Scientist: What is the target, and where does the antibody sit on it?

Colleague: It is a DUF6894 family protein from an unclassified Microvirga. The site spans a loop, adjoining strands and part of a helix. Every structure and binding outcome here is computed, with nothing measured.

Scientist: Here are the sequences, numbered sequentially along each chain.

Target: MLYFFHVQLKEDVVCDTSGVELPDIESARSIALQSARELVAEAVRLGRDTDFEAILVADVHGSPIIHVAAGDVVPNSLRHQTRSPALL

Starting antibody Fv: VH: QVQLVESGGGLIQPGGSLRLSCAASGFTFSSYVMSWVRQAPGKGLEWVSVILLDGVGFYADSVKGRFTISRDNSKNTLYLQMNSLRAEDTAVYYCARYDIEIHETDYWGQGTLVTVSS VL: QSALTQPPSASGSPGQSVTISCTGTSSNIGASDGVSWYQQHPGKAPKLMIYEVSKRASGVPDRFSGSKSGNTASLTVSGLQAEDEADYYCSSYDPRKLLGVFGGGTKLTVL

Predicted structure:
Amino acid sequence: MLYFFHVQLKEDVVCDTSGVELPDIESARSIALQSARELVAEAVRLGRDTDFEAILVADVHGSPIIHVAAGDVVPNSLRHQTRSPALL
Amino acid sequence: QVQLVESGGGLIQPGGSLRLSCAASGFTFSSYVMSWVRQAPGKGLEWVSVILLDGVGFYADSVKGRFTISRDNSKNTLYLQMNSLRAEDTAVYYCARYDIEIHETDYWGQGTLVTVSS
Amino acid sequence: QSALTQPPSASGSPGQSVTISCTGTSSNIGASDGVSWYQQHPGKAPKLMIYEVSKRASGVPDRFSGSKSGNTASLTVSGLQAEDEADYYCSSYDPRKLLGVFGGGTKLTVL
């Protein structure tokens, strides 16, 4: 089946206009997770904030099926906050 | 054999809360994107909320911050928690199934009526 | 206001053909074949009739057909019968958005 991988940003969506032919939804989920991990990892490596919010997996009708947020790919152990955002 | 049965509707005052349920049977519930659609009396259809396979929900602007869609795949049940209800939320609420293999909303429940009135 | 524009009513005599339009934008109807049509009889849930612009749902008779041109989708009901009297809604999806949209609905009357 054909799946589309849209990149949601804070103020825009970068639409996938071609899609990717994949055997099943679990393959699409794996690609979405890997893509989100790579985008988050790049932001960490460059030491800066990112506009990246999520990968949206959609079908040929444009209906969303899977949504992988940037925060969902950060390991739980790395989410422990060393400073409160309210005190920054 | 596919069945969707909504429940939990009723008469409520503005500012109140209701929880709608949709009992699903005859299919593998966890494999389907699910949605709520509403229809005010004598009016058209409106998409209210959708819940994806991973449990992530999205909402119409008119209900954001007030409504929460959720699912319990072990109970084959879809939920809509409706808080801070307003008169304009008065509608029949339909549960609907989206089949990701045929790319369609192919089955609808019979609906449950929510009336928000003083 | 509905994001998709349908005429509020349409009518025809038994045996005639009626076409119901649904006009959107290049971002929804013009962007993909994710165009569907639903029939709703009074007091009943909507029923899917047409999906992917022109494909009939299971059990839908051949006299229901769909098409689109540019930003306008059309539902044609040929060989009109009394049971075709109902409300008809188009639906479409903008690939940039998280929810679909419905047209305002068309009341089809069989004269």
């Amino acid at each position: 089946m054909l799946y589309f991988f849209h990149v949601q940003l804070k103020e825009d969506v970068v639409c996938d206009t071609s899609g990717v032919e994949l055997p099943d939804i679990e393959s699409a989920r794996s690609i979405a997770l890997q893509s989100a991990r790579e985008l988050v990892a790049e932001a960490v490596r460059l030491g800066r904030d990112t506009d990246f919010e999520a990968i949206l997996v959609a079908d040929v009708h444009g209906s969303p099926i899977i949504h992988v947020a940037a925060g969902d790919v950060v390991p739980n152990s790395l989410r422990h906050q060393t400073r409160s955002p309210a005190l920054l | 054999q596919v069945q969707l049965v909504e429940s939990g509707g009723g008469l409520i005052q503005p500012g109140g809360s209701l929880r709608l349920s949709c009992a699903a049977s005859g299919f593998t519930f966890s494999s389907y994107v699910m949605s709520w659609v509403r229809q005010a009396p004598g009016k058209g259809l409106e998409w209210v909320s959708v819940i994806l396979l991973d449990g992530v929900g999205f909402y119409a602007d008119s209900v954001k911050g007030r409504f929460t869609i959720s699912r319990d795949n072990s109970k084959n049940t879809l939920y809509l928690q409706m808080n801070s209800l307003r008169a304009e939320d008065t509608a029949v609420y339909y549960c609907a199934r989206y089949d990701i293999e045929i790319h369609e909303t192919d089955y609808w429940g019979q609906g449950t009526l929510v009336t928000v009135s003083s | 206001q509905s994001a998709l524009t349908q005429p509020p009513s349409a009518s025809g005599s038994p045996g005639q053909s009626v076409t119901i339009s649904c006009t959107g934008t290049s971002s929804n109807i013009g962007a993909s074949d994710g165009v569907s049509w639903y029939q709703q009889h009074p007091g009943k849930a909507p029923k899917l009739m047409i999906y992917e612009v022109s494909k009939r749902a299971s059990g839908v008779p051949d006299r229901f057909s769909g098409s689109k041109s540019g930003n306008t989708a059309s539902l044609t009901v040929s060989g009109l019968q009394a049971e075709d009297e109902a409300d008809y809604y188009c639906s479409s999806y903008d690939p940039r958005k998280l929810l679909g949209v419905f047209g305002g609905g068309t009341k089809l009357t069989v004269l």

What does heavy-chain V56Y, in CDR-H2, do?

Colleague: It comes out ahead in the prediction and becomes the incumbent, the design that further swaps build on. Both residues touch target H67, but an aromatic ring may cover the histidine better. Elsewhere, heavy-chain F58 gains target P64, and a backbone hydrogen bond to target H61 passes from heavy-chain H103 to light-chain G34.

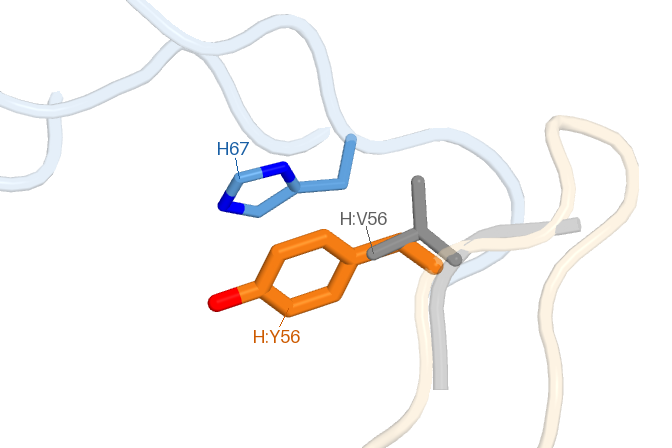
Heavy-chain V56Y beside target H67, with the old side chain gray, the new one orange and target residues blue. Each close-up shows one of several predicted models, with close polar atoms joined by dashes; the text goes by what most predictions agree on, which may be fewer bonds.

Scientist: And heavy-chain V33L, in CDR-H1?

Colleague: Predicted binding is about level, so the incumbent stays. Leucine keeps valine's contact with target I65, but heavy-chain L53 and I100 lose theirs, while heavy-chain E104 gains a hydrogen bond to target H61.

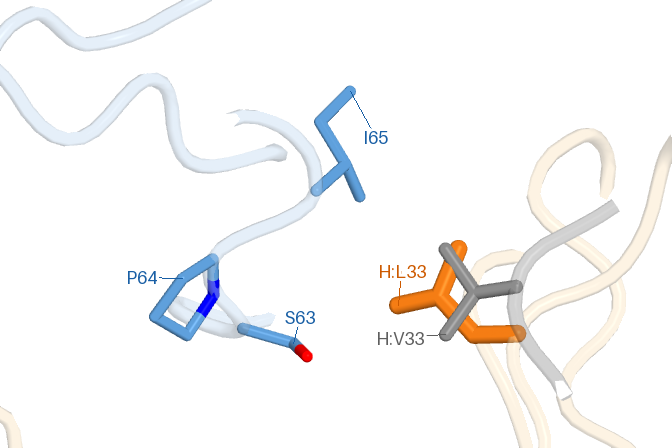
Heavy-chain V33L with target S63, P64 and I65.

Scientist: What about light-chain G34T, in CDR-L1?

Colleague: That design is predicted to bind more weakly. Glycine's backbone hydrogen-bonds to target H61, whereas threonine only rests against it. The added side chain may obstruct the backbone's approach.

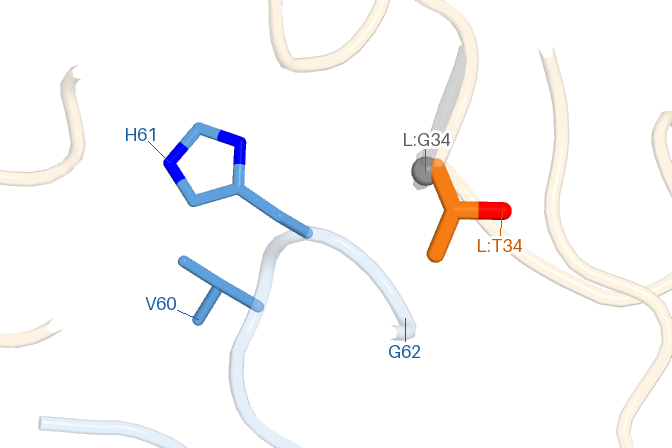
Light-chain G34T near target V60, H61 and G62, with the old binder laid onto the new pose.

Scientist: How does heavy-chain D54Y fare in CDR-H2?

Colleague: It roughly ties in the prediction and is not kept. A hydrogen bond to the backbone of target H67 gives way to packing against target R29 and I66, plausibly an even trade.

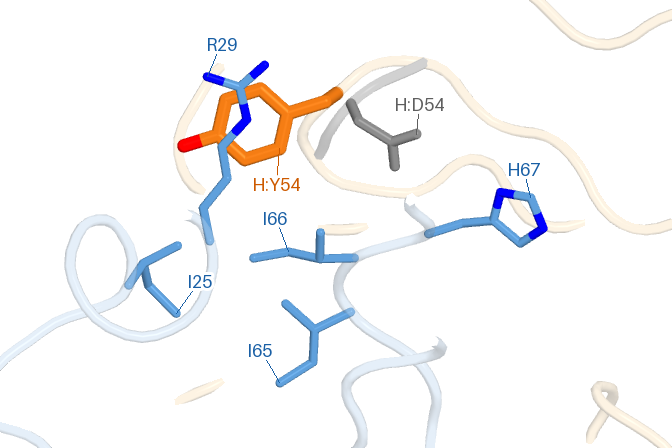
Heavy-chain D54Y with target R29, I66 and H67.

Scientist: And heavy-chain L52R, in the same loop?

Colleague: It is predicted to destabilize the complex greatly. Leucine lies along target P64, I65, I66 and H67, a largely nonpolar stretch that probably accommodates a charge poorly. The variant cannot be placed reliably, so arginine's contacts are unknown.

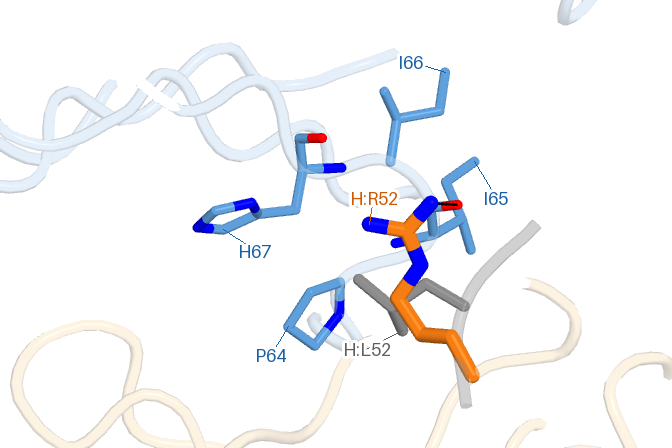
Heavy-chain L52R with target P64 through H67.

Scientist: Next door, what does heavy-chain L53Y do?

Colleague: This one comes out behind in the prediction. Leucine touches target I65, and their backbones share a hydrogen bond. Tyrosine bonds to target R29 instead, apparently a poor substitute, and light-chain G34 loses its bond to target H61.

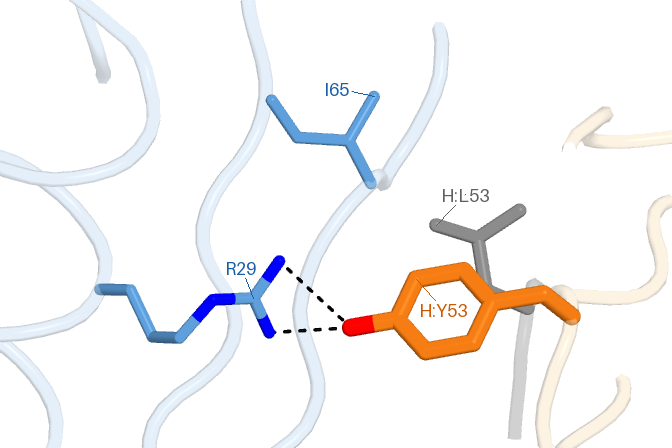
Heavy-chain L53Y near target R29 and I65, with the old binder laid onto the new pose.

Scientist: What if heavy-chain Y56F removes the hydroxyl?

Colleague: Predicted binding hardly changes, and tyrosine stays. Phenylalanine still lies against target H67, suggesting that the ring is what matters.

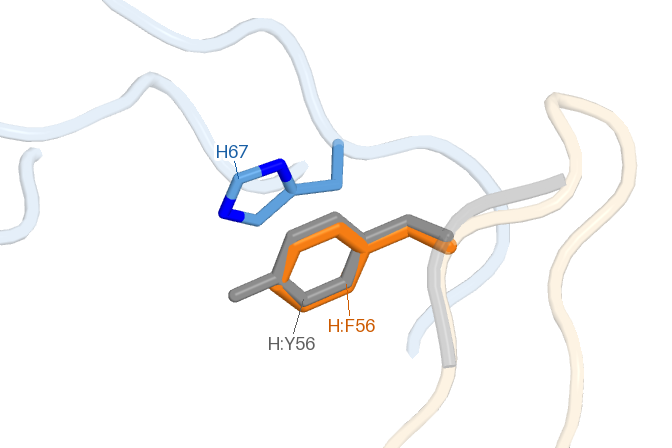
Heavy-chain Y56F beside target H67.

Scientist: How about heavy-chain L53Y/light-chain Y93P?

Colleague: The pair draws level in the prediction and is set aside. This time the new tyrosine lies against target I25 and I66. In CDR-L3, proline touches target H61, where tyrosine covers target G62, S63 and P64. Since L53Y alone falls behind, proline seems to compensate.

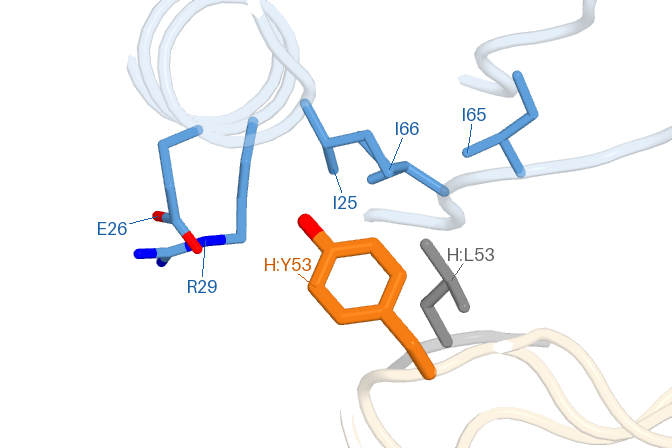
Heavy-chain L53Y with target I25, R29, I65 and I66.

Scientist: What happens with heavy-chain L52G?

Colleague: Weaker binding is predicted. Glycine only grazes target P64 and I65, giving up leucine's broad contact, and light-chain Y93 loses target S63 and P64. Nonpolar bulk appears useful here.

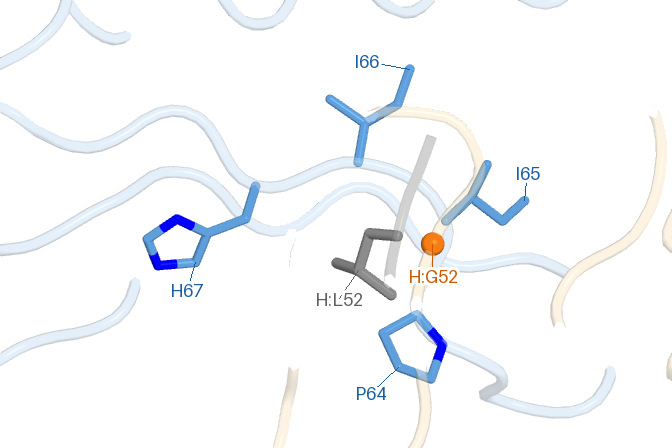
Heavy-chain L52G with target P64 through H67.

Scientist: And heavy-chain Y98K, in CDR-H3?

Colleague: It is predicted to stabilize the complex, making this the new incumbent. Tyrosine hydrogen-bonds to target D59 and touches target S63. Lysine forms a salt bridge with the former and a hydrogen bond with the latter. That charge pairing probably outweighs heavy-chain H103 losing its own bond to target D59.

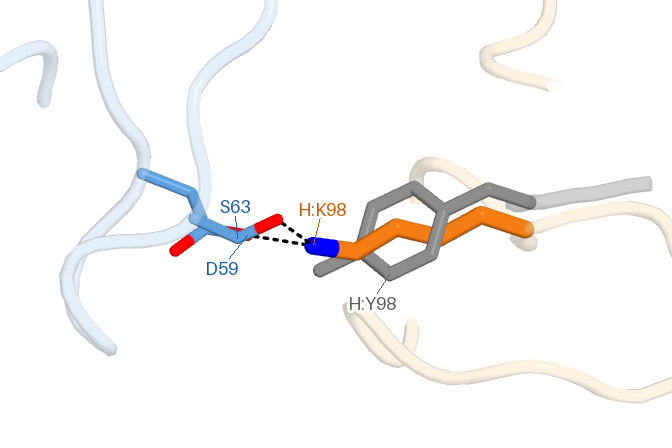
Heavy-chain Y98K with target D59 and S63.

Scientist: What about heavy-chain L53K/light-chain S32A?

Colleague: That design lands far behind in the prediction. Lysine gives up leucine's contacts with target I65 and I66 and sits near the positive target R29. The pose shifts, and heavy-chain D54 loses target H67. In CDR-L1, serine merely brushes target H61, and alanine target V60. Charge repulsion is plausible, but neither swap is isolated.

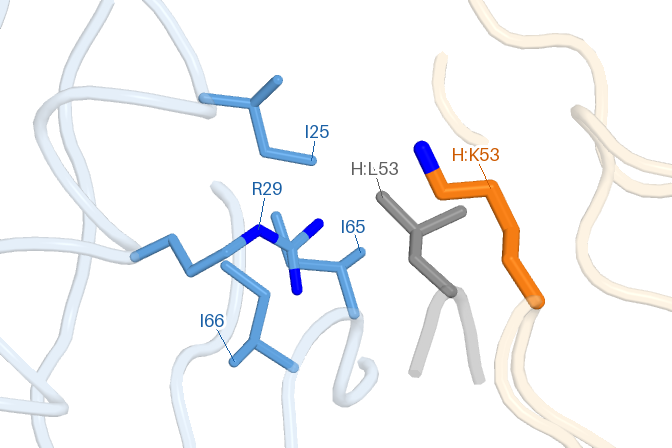
Heavy-chain L53K with target I25, R29, I65 and I66.

Scientist: How does light-chain E52H do in CDR-L2?

Colleague: It is predicted to bind much more weakly. Glutamate rests against target H61 and hydrogen-bonds to it, while histidine scarcely makes contact. A carboxylate is probably the better partner for that ring.

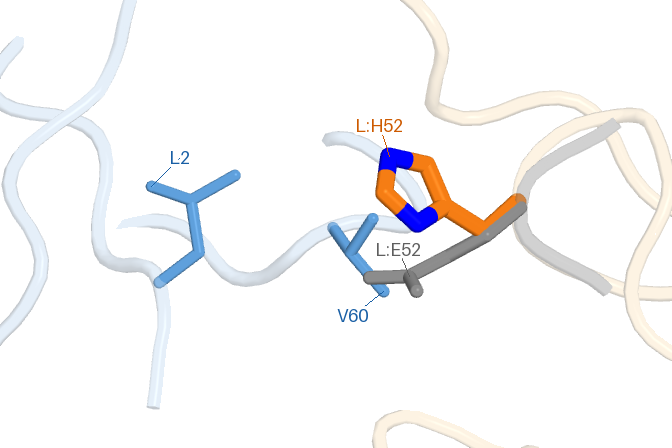
Light-chain E52H near target L2 and V60, with the old binder laid onto the new pose.

Scientist: And heavy-chain V33I?

Colleague: The prediction is essentially unchanged, so valine stays. Both side chains touch target I65, and the extra carbon seems to add little.

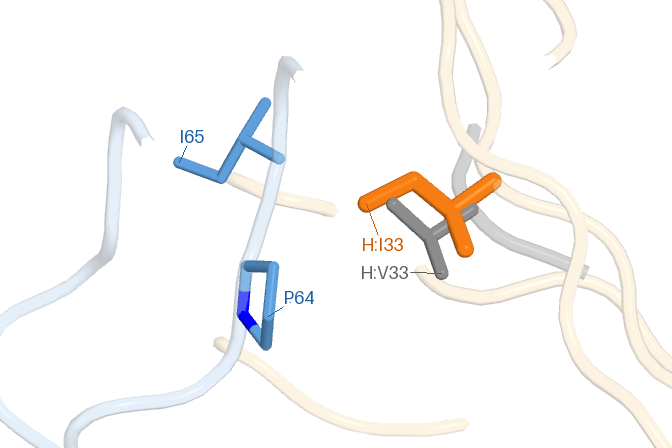
Heavy-chain V33I with target P64 and I65.

Scientist: What does the reversion heavy-chain Y56V do?

Colleague: A much less stable complex is predicted. Valine still touches target H67, but heavy-chain D54 stops packing there, and heavy-chain F58 moves from target P64 to H67. The ring may therefore help position its neighbors.

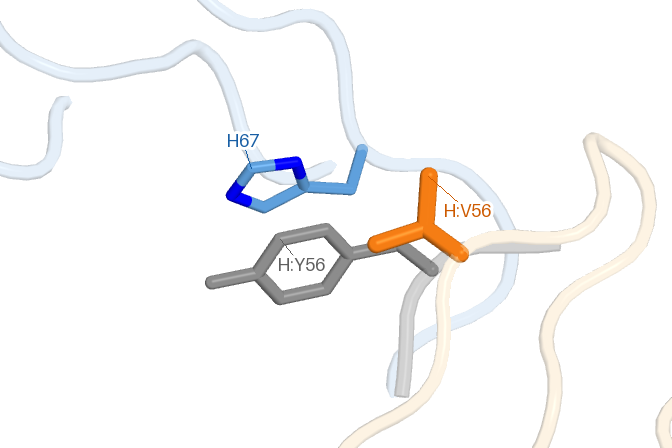
Heavy-chain Y56V beside target H67.

Scientist: And light-chain Y93S?

Colleague: It comes out about even in the prediction and is not adopted. Packing across target G62, S63 and P64 is replaced by contact with target H61 and a hydrogen bond to its backbone, which may make up the difference.

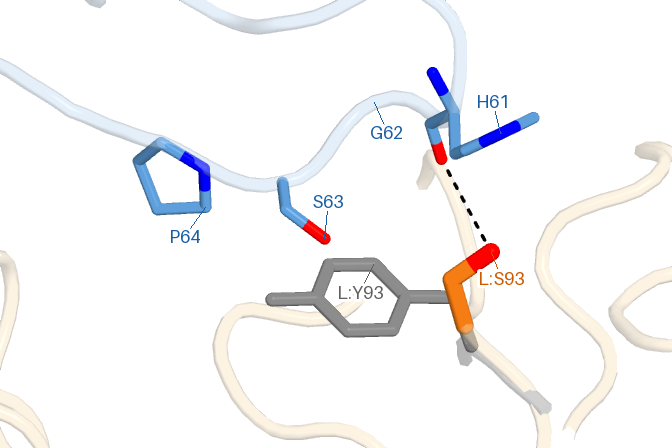
Light-chain Y93S with target H61 through P64.

Scientist: What comes of heavy-chain L52K/light-chain R96Y?

Colleague: Predicted binding is far weaker, with no dependable placement of the antibody. In the incumbent, the leucine spans target P64 through H67, while the CDR-L3 arginine has no consistent contact. The result echoes heavy-chain L52R, though it cannot be pinned on lysine alone.

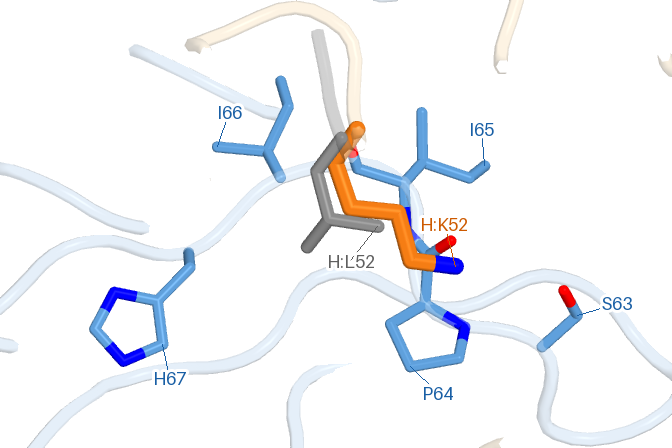
Heavy-chain L52K near target S63 through H67, with the variant laid onto the earlier design's pose.

Scientist: How about heavy-chain V33L/light-chain L98F?

Colleague: This design is predicted to bind more tightly and takes over as incumbent. Heavy-chain L33 keeps the contact with target I65. In CDR-L3, phenylalanine settles against target L56 and P64, which leucine hardly reaches, and heavy-chain L53 gains target I25. V33L alone is neutral on an earlier incumbent, hinting at the ring, but L98F is never tested separately.

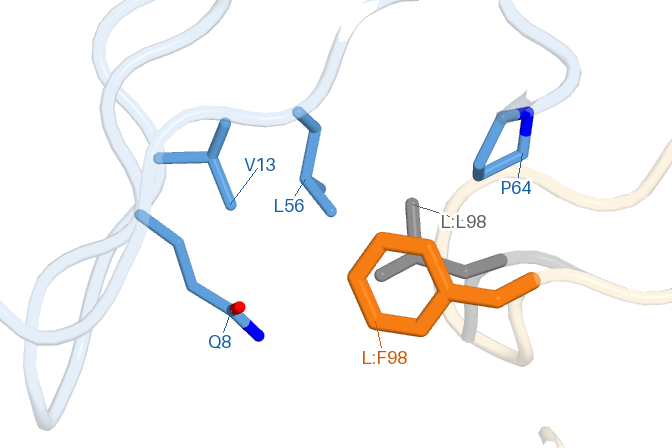
Light-chain L98F with target Q8, V13, L56 and P64.

Scientist: And heavy-chain Y56G/F58I, both in CDR-H2?

Colleague: Together they fall far behind in the prediction. The rings against target H67 and P64 are gone, leaving glycine skimming target H67 and isoleucine skimming target L56. Lost aromatic packing is the likely cause, with each swap's share unknown.

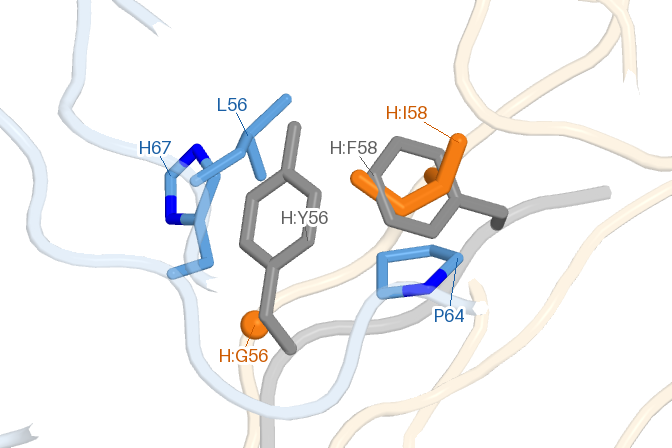
Heavy-chain Y56G/F58I with target L56, P64 and H67.

Scientist: Which design is best overall?

Colleague: The one carrying heavy-chain V33L/V56Y/Y98K and light-chain L98F. It comes out far ahead of the start in the prediction, with a confidently modelled interface.

Its sequence: VH: QVQLVESGGGLIQPGGSLRLSCAASGFTFSSYLMSWVRQAPGKGLEWVSVILLDGYGFYADSVKGRFTISRDNSKNTLYLQMNSLRAEDTAVYYCARKDIEIHETDYWGQGTLVTVSS VL: QSALTQPPSASGSPGQSVTISCTGTSSNIGASDGVSWYQQHPGKAPKLMIYEVSKRASGVPDRFSGSKSGNTASLTVSGLQAEDEADYYCSSYDPRKFLGVFGGGTKLTVL

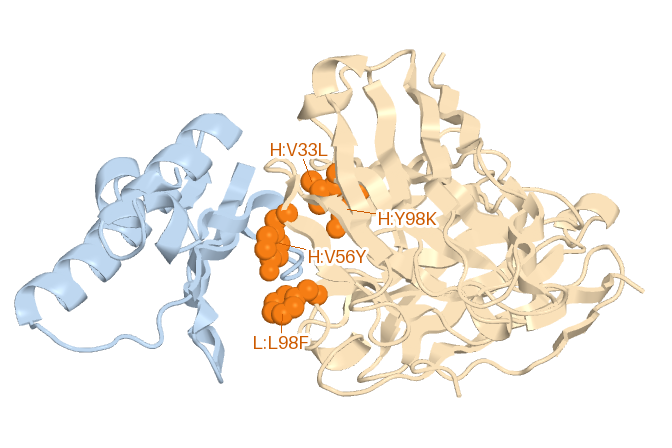
The final complex, with the target pale blue, the binder pale orange and side chains that differ from the start as orange spheres.

Scientist: So what does this target want from a binder?

Colleague: The predictions favor nonpolar cover along target P64 through H67. That means leucines at heavy-chain 52 and 53, the latter keeping its backbone bond to target I65, and an aromatic ring at heavy-chain 56. Paired swaps also support phenylalanines at heavy-chain 58 and light-chain 98, less certainly.

At the target's loop, they favor lysine at heavy-chain 98 for target D59, with glutamate at light-chain 52 and glycine at light-chain 34 for target H61. Heavy-chain 33 accepts valine, leucine or isoleucine, and heavy-chain 54 and light-chain 93 have some latitude. The predictions argue against positive charge at heavy-chain 52 and probably 53, shrinking heavy-chain 52 or 56, and giving up the light-chain hydrogen bonds to target H61.